# Side-chain replacements in a minibinder against an Actinomycetes CSD domain-containing protein

The target is a CSD domain-containing protein from Actinomycetes.

Target sequence: MRVVQVATGRILRFDDDRGFGFIAPDAGSEDVFVHANDLLDEKSAFKPGTAVEFEIEEGNRGLKAVDVRAVGGRRPSGSGGGSGFSVELTETLLERMPELTGGQVLRIRQLVADVARDQGVSL

Starting binder sequence: SRFTKEERREIMERFMEEFKEFAKEFEKSGLPDEFKIVFRFLKKLVEAFFEYFEDFDDDDGDFDPEDFVRIFIAIIRLVFRYLIRQRRR

The predicted pose of the binder on its target:
Amino acid sequence: MRVVQVATGRILRFDDDRGFGFIAPDAGSEDVFVHANDLLDEKSAFKPGTAVEFEIEEGNRGLKAVDVRAVGGRRPSGSGGGSGFSVELTETLLERMPELTGGQVLRIRQLVADVARDQGVSL
Amino acid sequence: SRFTKEERREIMERFMEEFKEFAKEFEKSGLPDEFKIVFRFLKKLVEAFFEYFEDFDDDDGDFDPEDFVRIFIAIIRLVFRYLIRQRRR
Repeated sequence: MRVVQVATGRILRFDDDRGFGFIAPDAGSEDVFVHANDLLDEKSAFKPGTAVEFEIEEGNRGLKAVDVRAVGGRRPSGSGGGSGFSVELTETLLERMPELTGGQVLRIRQLVADVARDQGVSL
Repeated sequence: SRFTKEERREIMERFMEEFKEFAKEFEKSGLPDEFKIVFRFLKKLVEAFFEYFEDFDDDDGDFDPEDFVRIFIAIIRLVFRYLIRQRRR
């Protein structure tokens, strides 16, 4: 039994040197992690703002994109869709602290989310 | 890193304590309750982040104190931006 959801979105950032990136889903509020091994096109096709099609898998640590394919024309990044505190935090960390690993970024996101939940703060 | 592990810890701990004192002043200041809630959250966050960084920063020195501060300041800016967007005029 497959639980596979085909989705569209835009690349927030892809760090070729570190081999990971994030996708802002068109329909979702939470960004989706992508590893280089799950890209179906050349890595050079995945610049910030690139429109992509992908499948979403649910894991223990959240959503993950697989079978990621570029679908042509860029969209302006950061407009409307998929926005939220978690997306903005992820984007900020990737832009301002490119030395962070994907695992470190995920841990920081989880830390902030856990403290917010404990304090009754809706971000 | 050009700091020893002990030096990194001391710098980060000092930042954490200064931020907590700053936040305490705002909690007592007569600000609207929503700001008090935010400062309480940030105070708890800096404590949690310091504990995470201690576990993360072994003898390899992967984080400088500058990185700790930069991450926390970025979070503060986003929290206040989000709070401002939630306010109604």

All structures and binding outcomes described here are computed predictions, not measurements.

## Round 1: Lys44Glu

According to the prediction, Lys44Glu makes the binder better at holding the target. This helix 2 position rests against target Gln119 both before and after the charge reversal. Elsewhere, the backbone of binder Asp60 gains a hydrogen bond to target Gln104, but the local contacts do not explain the improvement. The variant becomes the parent sequence, on which further replacements are made.

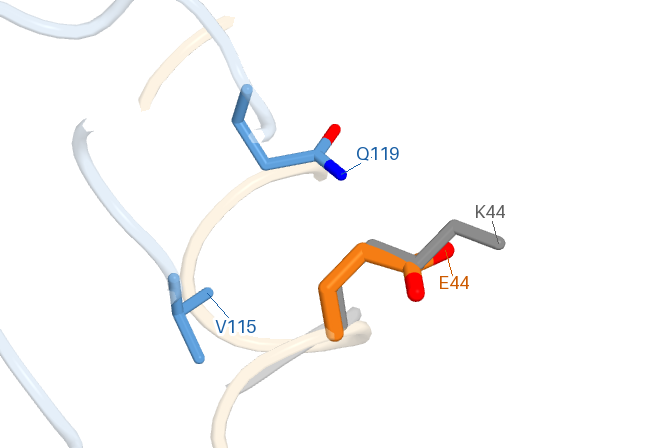
Lys44Glu beside target Val115 and Gln119, with the old side chain in gray, the new one in orange and target residues in blue. Only one of the repeated predictions is pictured each time, with dashes for its possible hydrogen bonds; the text counts only contacts that most of the models share.

## Round 2: Arg70Leu + Leu78Arg

The Arg70Leu + Leu78Arg variant is predicted to bind far worse than the parent sequence and is discarded. In the parent's helix 3, Arg70 touches target Met97, hydrogen-bonds to the Arg96 backbone and forms a salt bridge with Glu99, while binder Leu78 lies against target Phe85, Glu88 and Leu89. The variant cannot be placed reliably on the target. Losing the polar links and putting a charge on a largely nonpolar patch could both contribute.

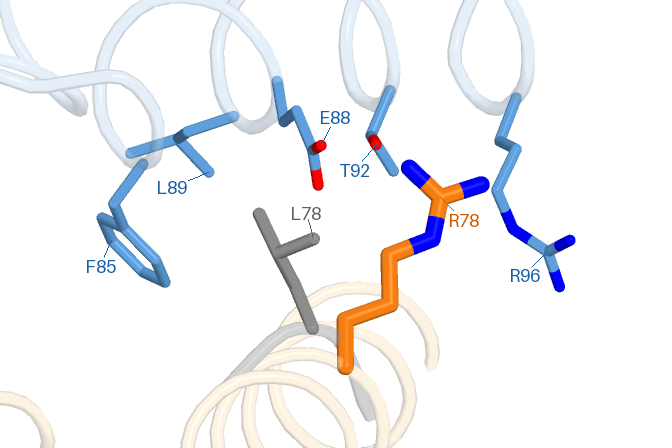
Leu78Arg, with the variant superposed on the parent's pose, near target Phe85, Glu88, Leu89, Thr92 and Arg96.

## Round 3: Tyr52Leu + Gln86Arg

Tyr52Leu + Gln86Arg in the binder strengthens predicted binding to the target. In helix 2, Leu52 keeps the tyrosine's contacts with target Arg107 and Leu111 and adds Ile108. In helix 3, Arg86 hydrogen-bonds to the backbone of target Ser122, where glutamine has no lasting contact.

Binder Asp55 also pairs with target Arg107, and binder Phe56 reaches target Arg107 and Ile108, although the hydrogen bond from binder Asp60 disappears. The smaller leucine may let helix 2 settle more closely, but its effect cannot be separated from that of the arginine. Both are carried forward.

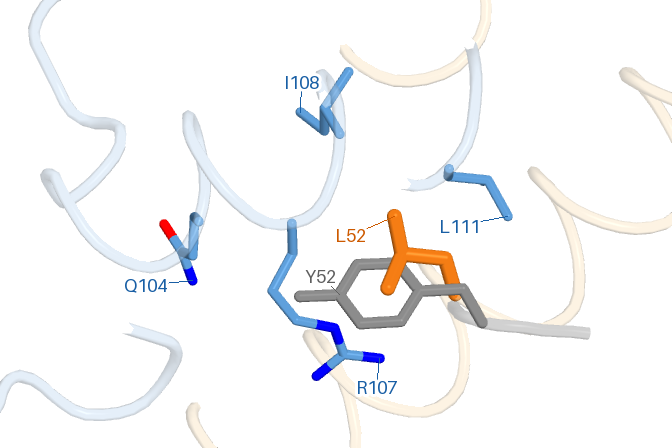
Tyr52Leu with target Gln104, Arg107, Ile108 and Leu111.

## Round 4: Phe22Asn + Glu25Leu + Phe49Leu + Asp59Glu

In the model, Phe22Asn + Glu25Leu + Phe49Leu + Asp59Glu improves the binder's hold on the target. Positions 22 and 25, in helix 1, make no persistent target contact before or after. In helix 2, Leu49 retains target Leu111 but gives up Ile108, which binder Phe53 now touches. Glu59 takes over the salt bridge to target Arg107 from binder Asp55, plausibly because it reaches farther than the unengaged Asp59. All four enter the parent sequence, with their individual contributions unresolved.

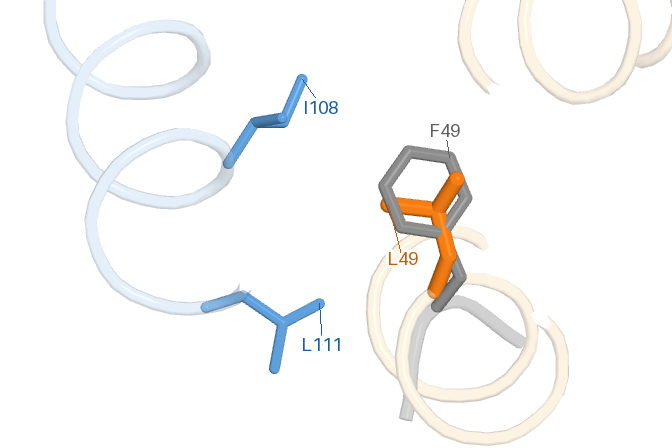
Phe49Leu with target Ile108 and Leu111.

## Round 5: Leu49Met + Phe56Gln

According to the prediction, the Leu49Met + Phe56Gln variant binds worse than the parent sequence, which is retained. In helix 2, Met49 touches target Leu111 as leucine does, but Gln56 abandons the phenylalanine's contacts with target Gln104, Arg107 and Ile108. Binder Leu52 also leaves target Arg107 and Ile108, and binder Glu59 loses its salt bridge. Removal of the aromatic ring is the likelier cause, though this pair does not isolate it.

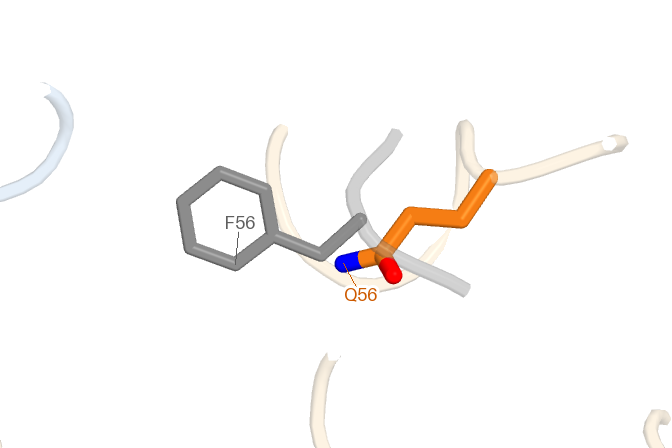
Phe56Gln, with the parent superposed on the new pose and no target residue near enough to draw.

## Round 6: Leu45Phe

Leu45Phe in the binder weakens computed binding and is not kept. This helix 2 leucine sits against target Val112 and Val115, and phenylalanine adds Leu111. However, binder Phe41 loses target Leu123, and binder Phe53 loses target Ile108. The bulkier ring seems to gain its extra contact at the expense of packing elsewhere along the helix.

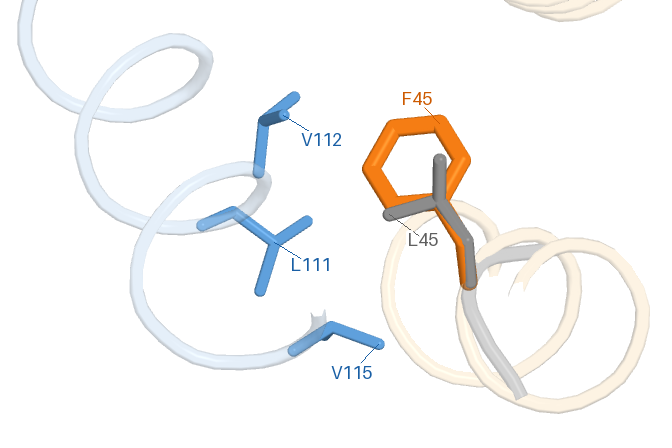
Leu45Phe with target Leu111, Val112 and Val115.

## Round 7: Asp67Arg + Leu78Trp

Asp67Arg + Leu78Trp is predicted to make the binder far worse at holding the target, and the pair is dropped. In helix 3, Arg67 removes a negative charge near target Glu99, but it gives up the aspartate's contact with Met97 and only grazes Glu99, Leu100 and Gln104. Trp78 meets the same target residues as leucine.

Although binder Tyr82 gains target Leu123, binder Phe41, Arg70 and Val79 lose their respective links to target Leu123, the Arg96 backbone and Phe85. Either larger side chain may disturb the seating of the helix.

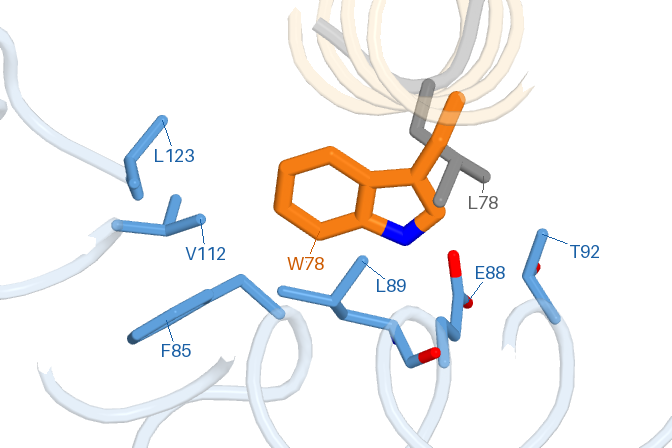
Leu78Trp with target Phe85, Glu88, Leu89, Thr92, Val112 and Leu123.

## Round 8: Phe56Asn

The Phe56Asn variant is computed to bind far worse than the parent sequence and is set aside. Asn56 hydrogen-bonds to target Arg107, whereas phenylalanine covers Gln104, Arg107 and Ile108. Binder Phe63 picks up target Gln104, but binder Phe53 loses target Ile108, and binder Tyr82 loses its hydrogen bond to target Glu88. This single replacement suggests that a small polar group cannot substitute for the ring's broad nonpolar surface.

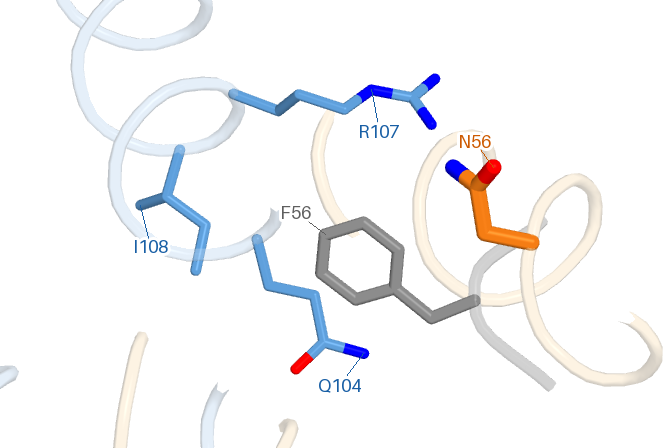
Phe56Asn with target Gln104, Arg107 and Ile108.

## Round 9: Ala74Ile + Tyr82Glu

Ala74Ile + Tyr82Glu in the binder strengthens modelled binding, and both helix 3 replacements join the parent sequence. Ala74 merely brushes target Thr92, whereas Ile74 lies against Thr92, Leu93, Arg96 and Met97. Glu82 keeps only a marginal contact with target Phe85, surrendering the tyrosine's packing and its hydrogen bonds to target Glu88 and the backbone from Ser83 to Phe85. Filling the space at position 74 may outweigh those losses, although neither replacement is tested alone.

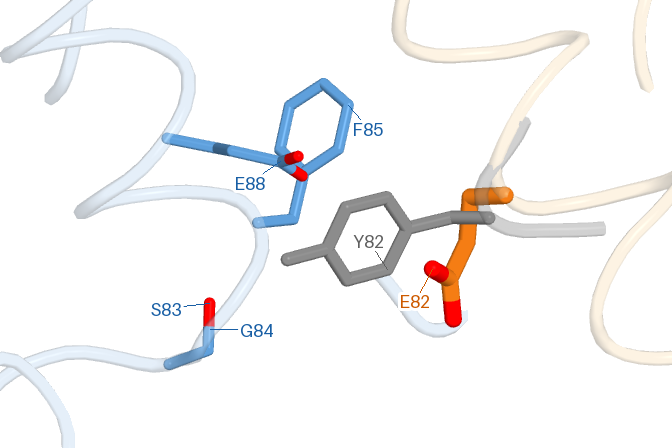
Tyr82Glu with target Ser83, Gly84, Phe85 and Glu88.

## Round 10: Phe41Val + Leu78Phe

According to the prediction, Phe41Val + Leu78Phe greatly loosens the binder's hold, so neither is kept. In helix 2, Phe41 spans target Val115, Ala116, Gln119, Val121 and Leu123, of which valine reaches only Gln119. In helix 3, Phe78 adds target Glu88 and Thr92, while binder Ile74 loses Thr92 and binder Val79 loses target Phe85. Uncovering the nonpolar patch beneath Phe41 is probably costly, and crowding at position 78 may add to the penalty.

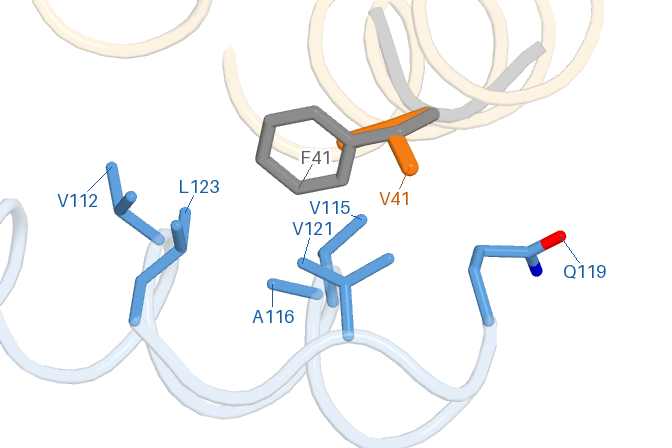
Phe41Val with target Val112, Val115, Ala116, Gln119, Val121 and Leu123.

## Round 11: Glu59Ala + Ile71Val + Leu78Phe + Glu82Arg

The Glu59Ala + Ile71Val + Leu78Phe + Glu82Arg variant is expected to bind worse than the parent sequence, which stands. Ala59 cannot pair with target Arg107, though binder Asp55 resumes that role. In helix 3, the shorter Val71 loses target Leu100. Phe78 again adds target Glu88 and Thr92, which binder Arg81 and Ile74 respectively lose. Arg82 meets target Phe85 and Leu123 and hydrogen-bonds to the latter's backbone. The gains apparently fail to offset the losses, but no single cause can be assigned.

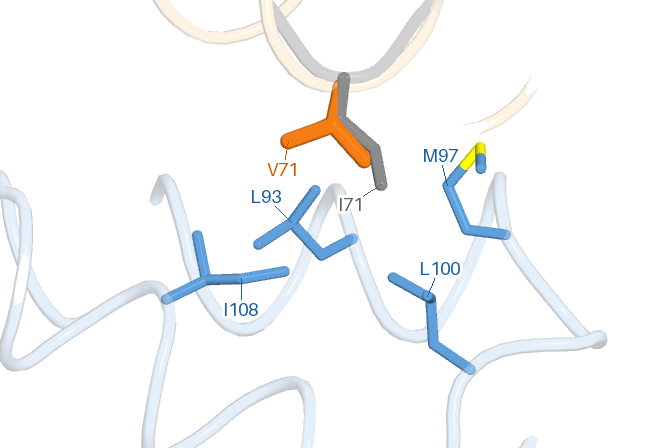
Ile71Val with target Leu93, Met97, Leu100 and Ile108.

## Round 12: Ile37Thr + Ile75Thr

Ile37Thr + Ile75Thr in the binder weakens predicted binding and is not adopted. Ile37 in helix 2 skims target Val121, and Ile75 in helix 3 skims target Leu89, Ile108 and Val112. Thr37 remains peripheral and Thr75 settles on Leu89. Despite some gains nearby, binder Phe41, Asp67 and Ile71 lose target Leu123, Met97 and Leu93, respectively. The isoleucines may support the surrounding nonpolar packing better than the smaller, polar threonines.

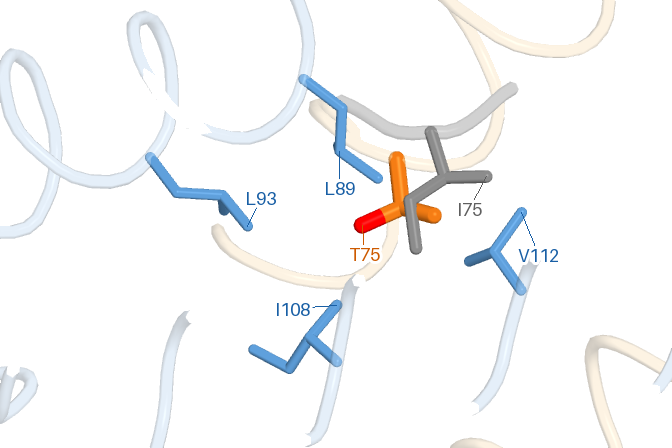
Ile75Thr with target Leu89, Leu93, Ile108 and Val112.

## Round 13: Phe41Arg + Leu45Met + Ala48Tyr + Val79Met

In the model, Phe41Arg + Leu45Met + Ala48Tyr + Val79Met makes the binder far worse at holding the target, and the set is discarded. In helix 2, Arg41 retains only target Gln119, which binder Glu44 no longer touches. Met45 preserves the leucine's contacts, and Tyr48 extends from target Leu111 to Val115. In helix 3, Met79 keeps target Phe85 and adds Leu123. As in round 10, loss of the Phe41 ring is a plausible but unisolated cause.

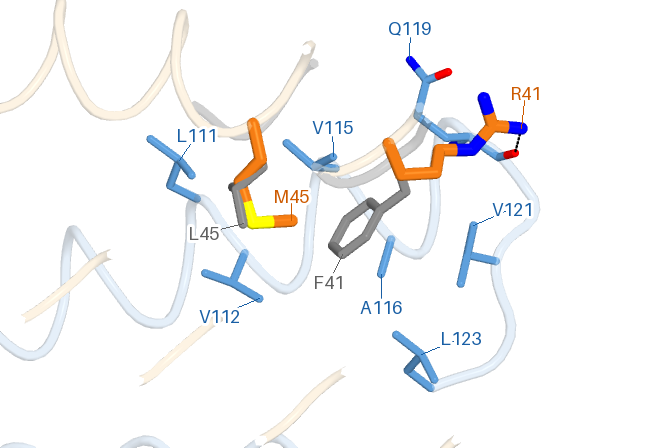
Phe41Arg + Leu45Met with target Leu111, Val112, Val115, Ala116, Gln119, Val121 and Leu123.

## Round 14: Phe15Leu + Leu45Phe

According to the prediction, the Phe15Leu + Leu45Phe variant binds worse than the parent sequence and is not pursued. Position 15 in helix 1 has no stable target contact with either side chain. Phe45 again adds target Leu111, and binder Phe63 gains target Gln104, so the contacts do not explain the decline. The result does agree with that of Leu45Phe alone.

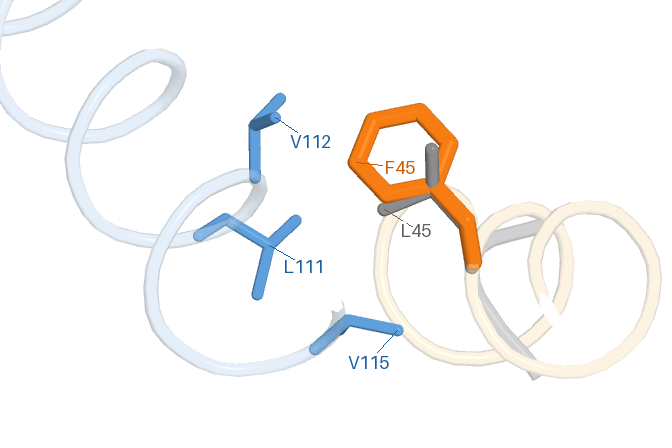
Leu45Phe, with the parent superposed on the new pose, near target Leu111, Val112 and Val115.

## Round 15: Arg81His

Arg81His in the binder leaves computed binding about as it is, and the parent sequence keeps arginine. Histidine at this helix 3 position loses the salt bridge to target Glu88 and finds no other partner. The bridge appears dispensable, perhaps because binder Arg85 also pairs with Glu88.

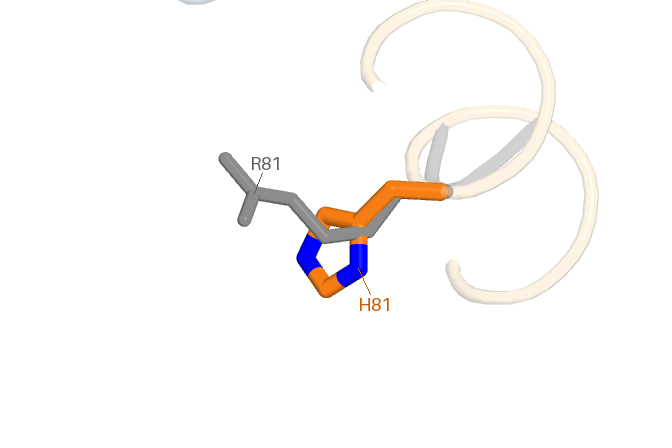
Arg81His, with the parent superposed on the new pose and no target residue within drawing range.

## Round 16: Phe41Val + Leu45Trp + Phe56Leu + Leu78Tyr

Phe41Val + Leu45Trp + Phe56Leu + Leu78Tyr is predicted to make the binder's hold far weaker, and none is retained. The model finds no dependable bound arrangement, so new contacts cannot be assigned. Shrinking the aromatic residues at 41 and 56 while enlarging the leucines at 45 and 78 probably spoils the fit of helices 2 and 3.

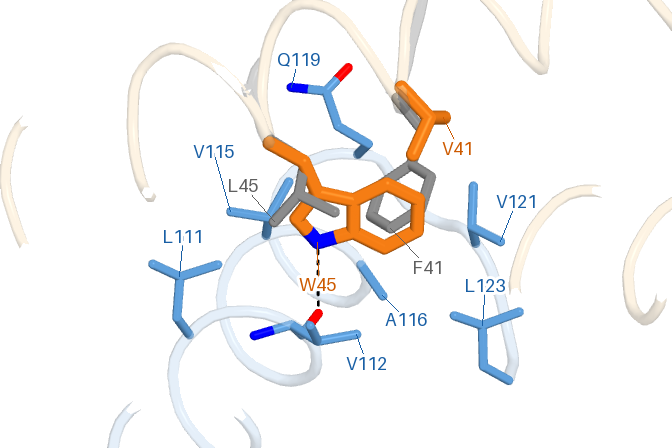
Phe41Val + Leu45Trp with target Leu111, Val112, Val115, Ala116, Gln119, Val121 and Leu123.

## Round 17: Gly61Pro

The Gly61Pro variant is predicted to bind about as well as the parent sequence, which stays unchanged. Neither residue engages the target from this loop between helices 2 and 3, which seems to tolerate the more rigid proline.

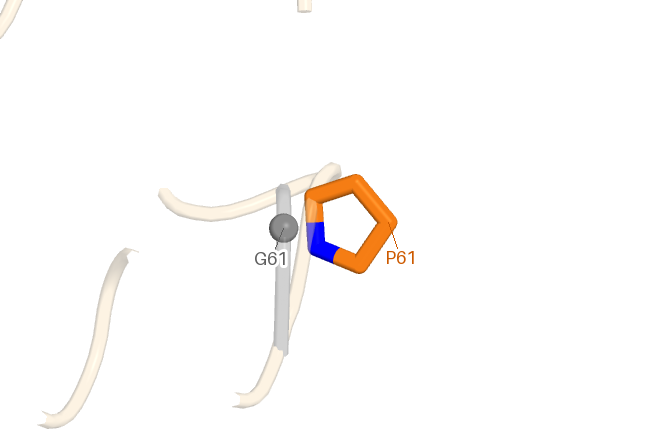
Gly61Pro, with the parent overlaid on the new pose and no target residue close enough to show.

## Round 18: Arg88Asn

Arg88Asn in the binder leaves modelled binding essentially unchanged and is not carried forward. Neither side chain makes a lasting target contact from the end of helix 3, which probably explains why the charge matters little.

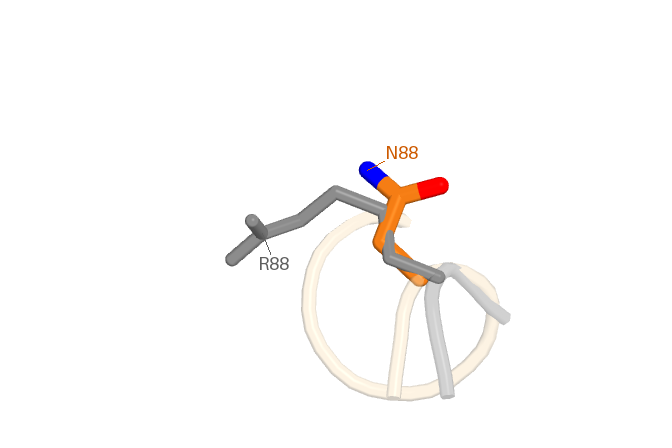
Binder Arg88Asn, with the parent overlaid on the new pose and no target residue near enough to draw.

## Round 19: Gly30Leu + Asp67Asn

According to the prediction, Gly30Leu + Asp67Asn makes the binder far worse at holding the target, and the pair is discarded. Loop position 30 has no sustained target contact before or after. Asn67 keeps target Met97 and exchanges an approach of like charges for a hydrogen bond with Glu99. With further contacts gained elsewhere, the interface does not account for the result. The loop may need glycine's backbone flexibility, but this is untested.

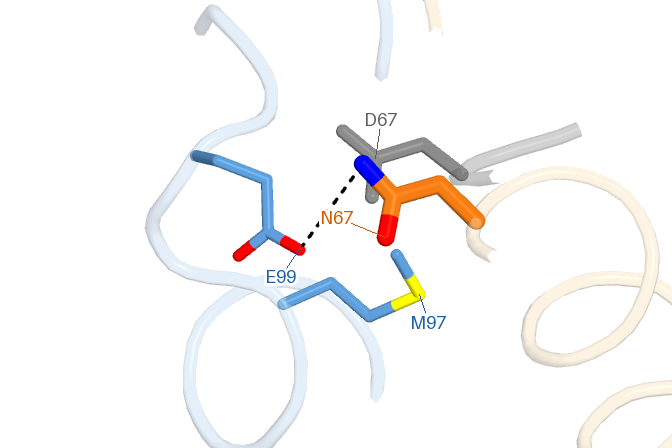
Asp67Asn with target Met97 and Glu99.

## Final design and target preferences

The best design is that of round 9, which is predicted to bind far better than the starting binder. It carries Phe22Asn + Glu25Leu + Lys44Glu + Phe49Leu + Tyr52Leu + Asp59Glu + Ala74Ile + Tyr82Glu + Gln86Arg.

Final binder sequence: SRFTKEERREIMERFMEEFKENAKLFEKSGLPDEFKIVFRFLKELVEALFELFEDFDDEDGDFDPEDFVRIFIIIIRLVFRELIRRRRR

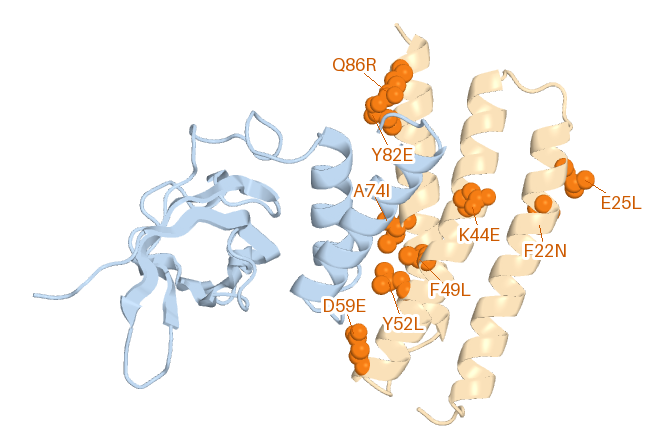
The final complex, with the target in pale blue, the binder in pale orange and side chains that differ from the start as orange spheres.

The predictions favor a largely nonpolar binder face formed by helices 2 and 3. On helix 2, they favor phenylalanine at 41 over target Val115, Ala116, Val121 and Leu123, phenylalanine at 56 against target Gln104, Arg107 and Ile108, and leucines between them at 45, 49 and 52. On helix 3, they favor isoleucines at 71, 74 and 75 and leucine at 78, together facing target Phe85, Leu89, Leu93 and Met97. Among polar residues, binder Glu59, Arg70 and Arg86 complement target Arg107, Glu99 and the Ser122 backbone, respectively, and glutamate is preferred to lysine at 44. Of these preferences, only those at 44, 45 and 56 rest on single replacements.

The predictions disfavor variants with smaller or polar residues at 41 and 56, aromatic residues at 45 and 78, or arginine at 78. Extra contacts alone do not ensure better predicted binding, particularly when they displace existing nonpolar packing.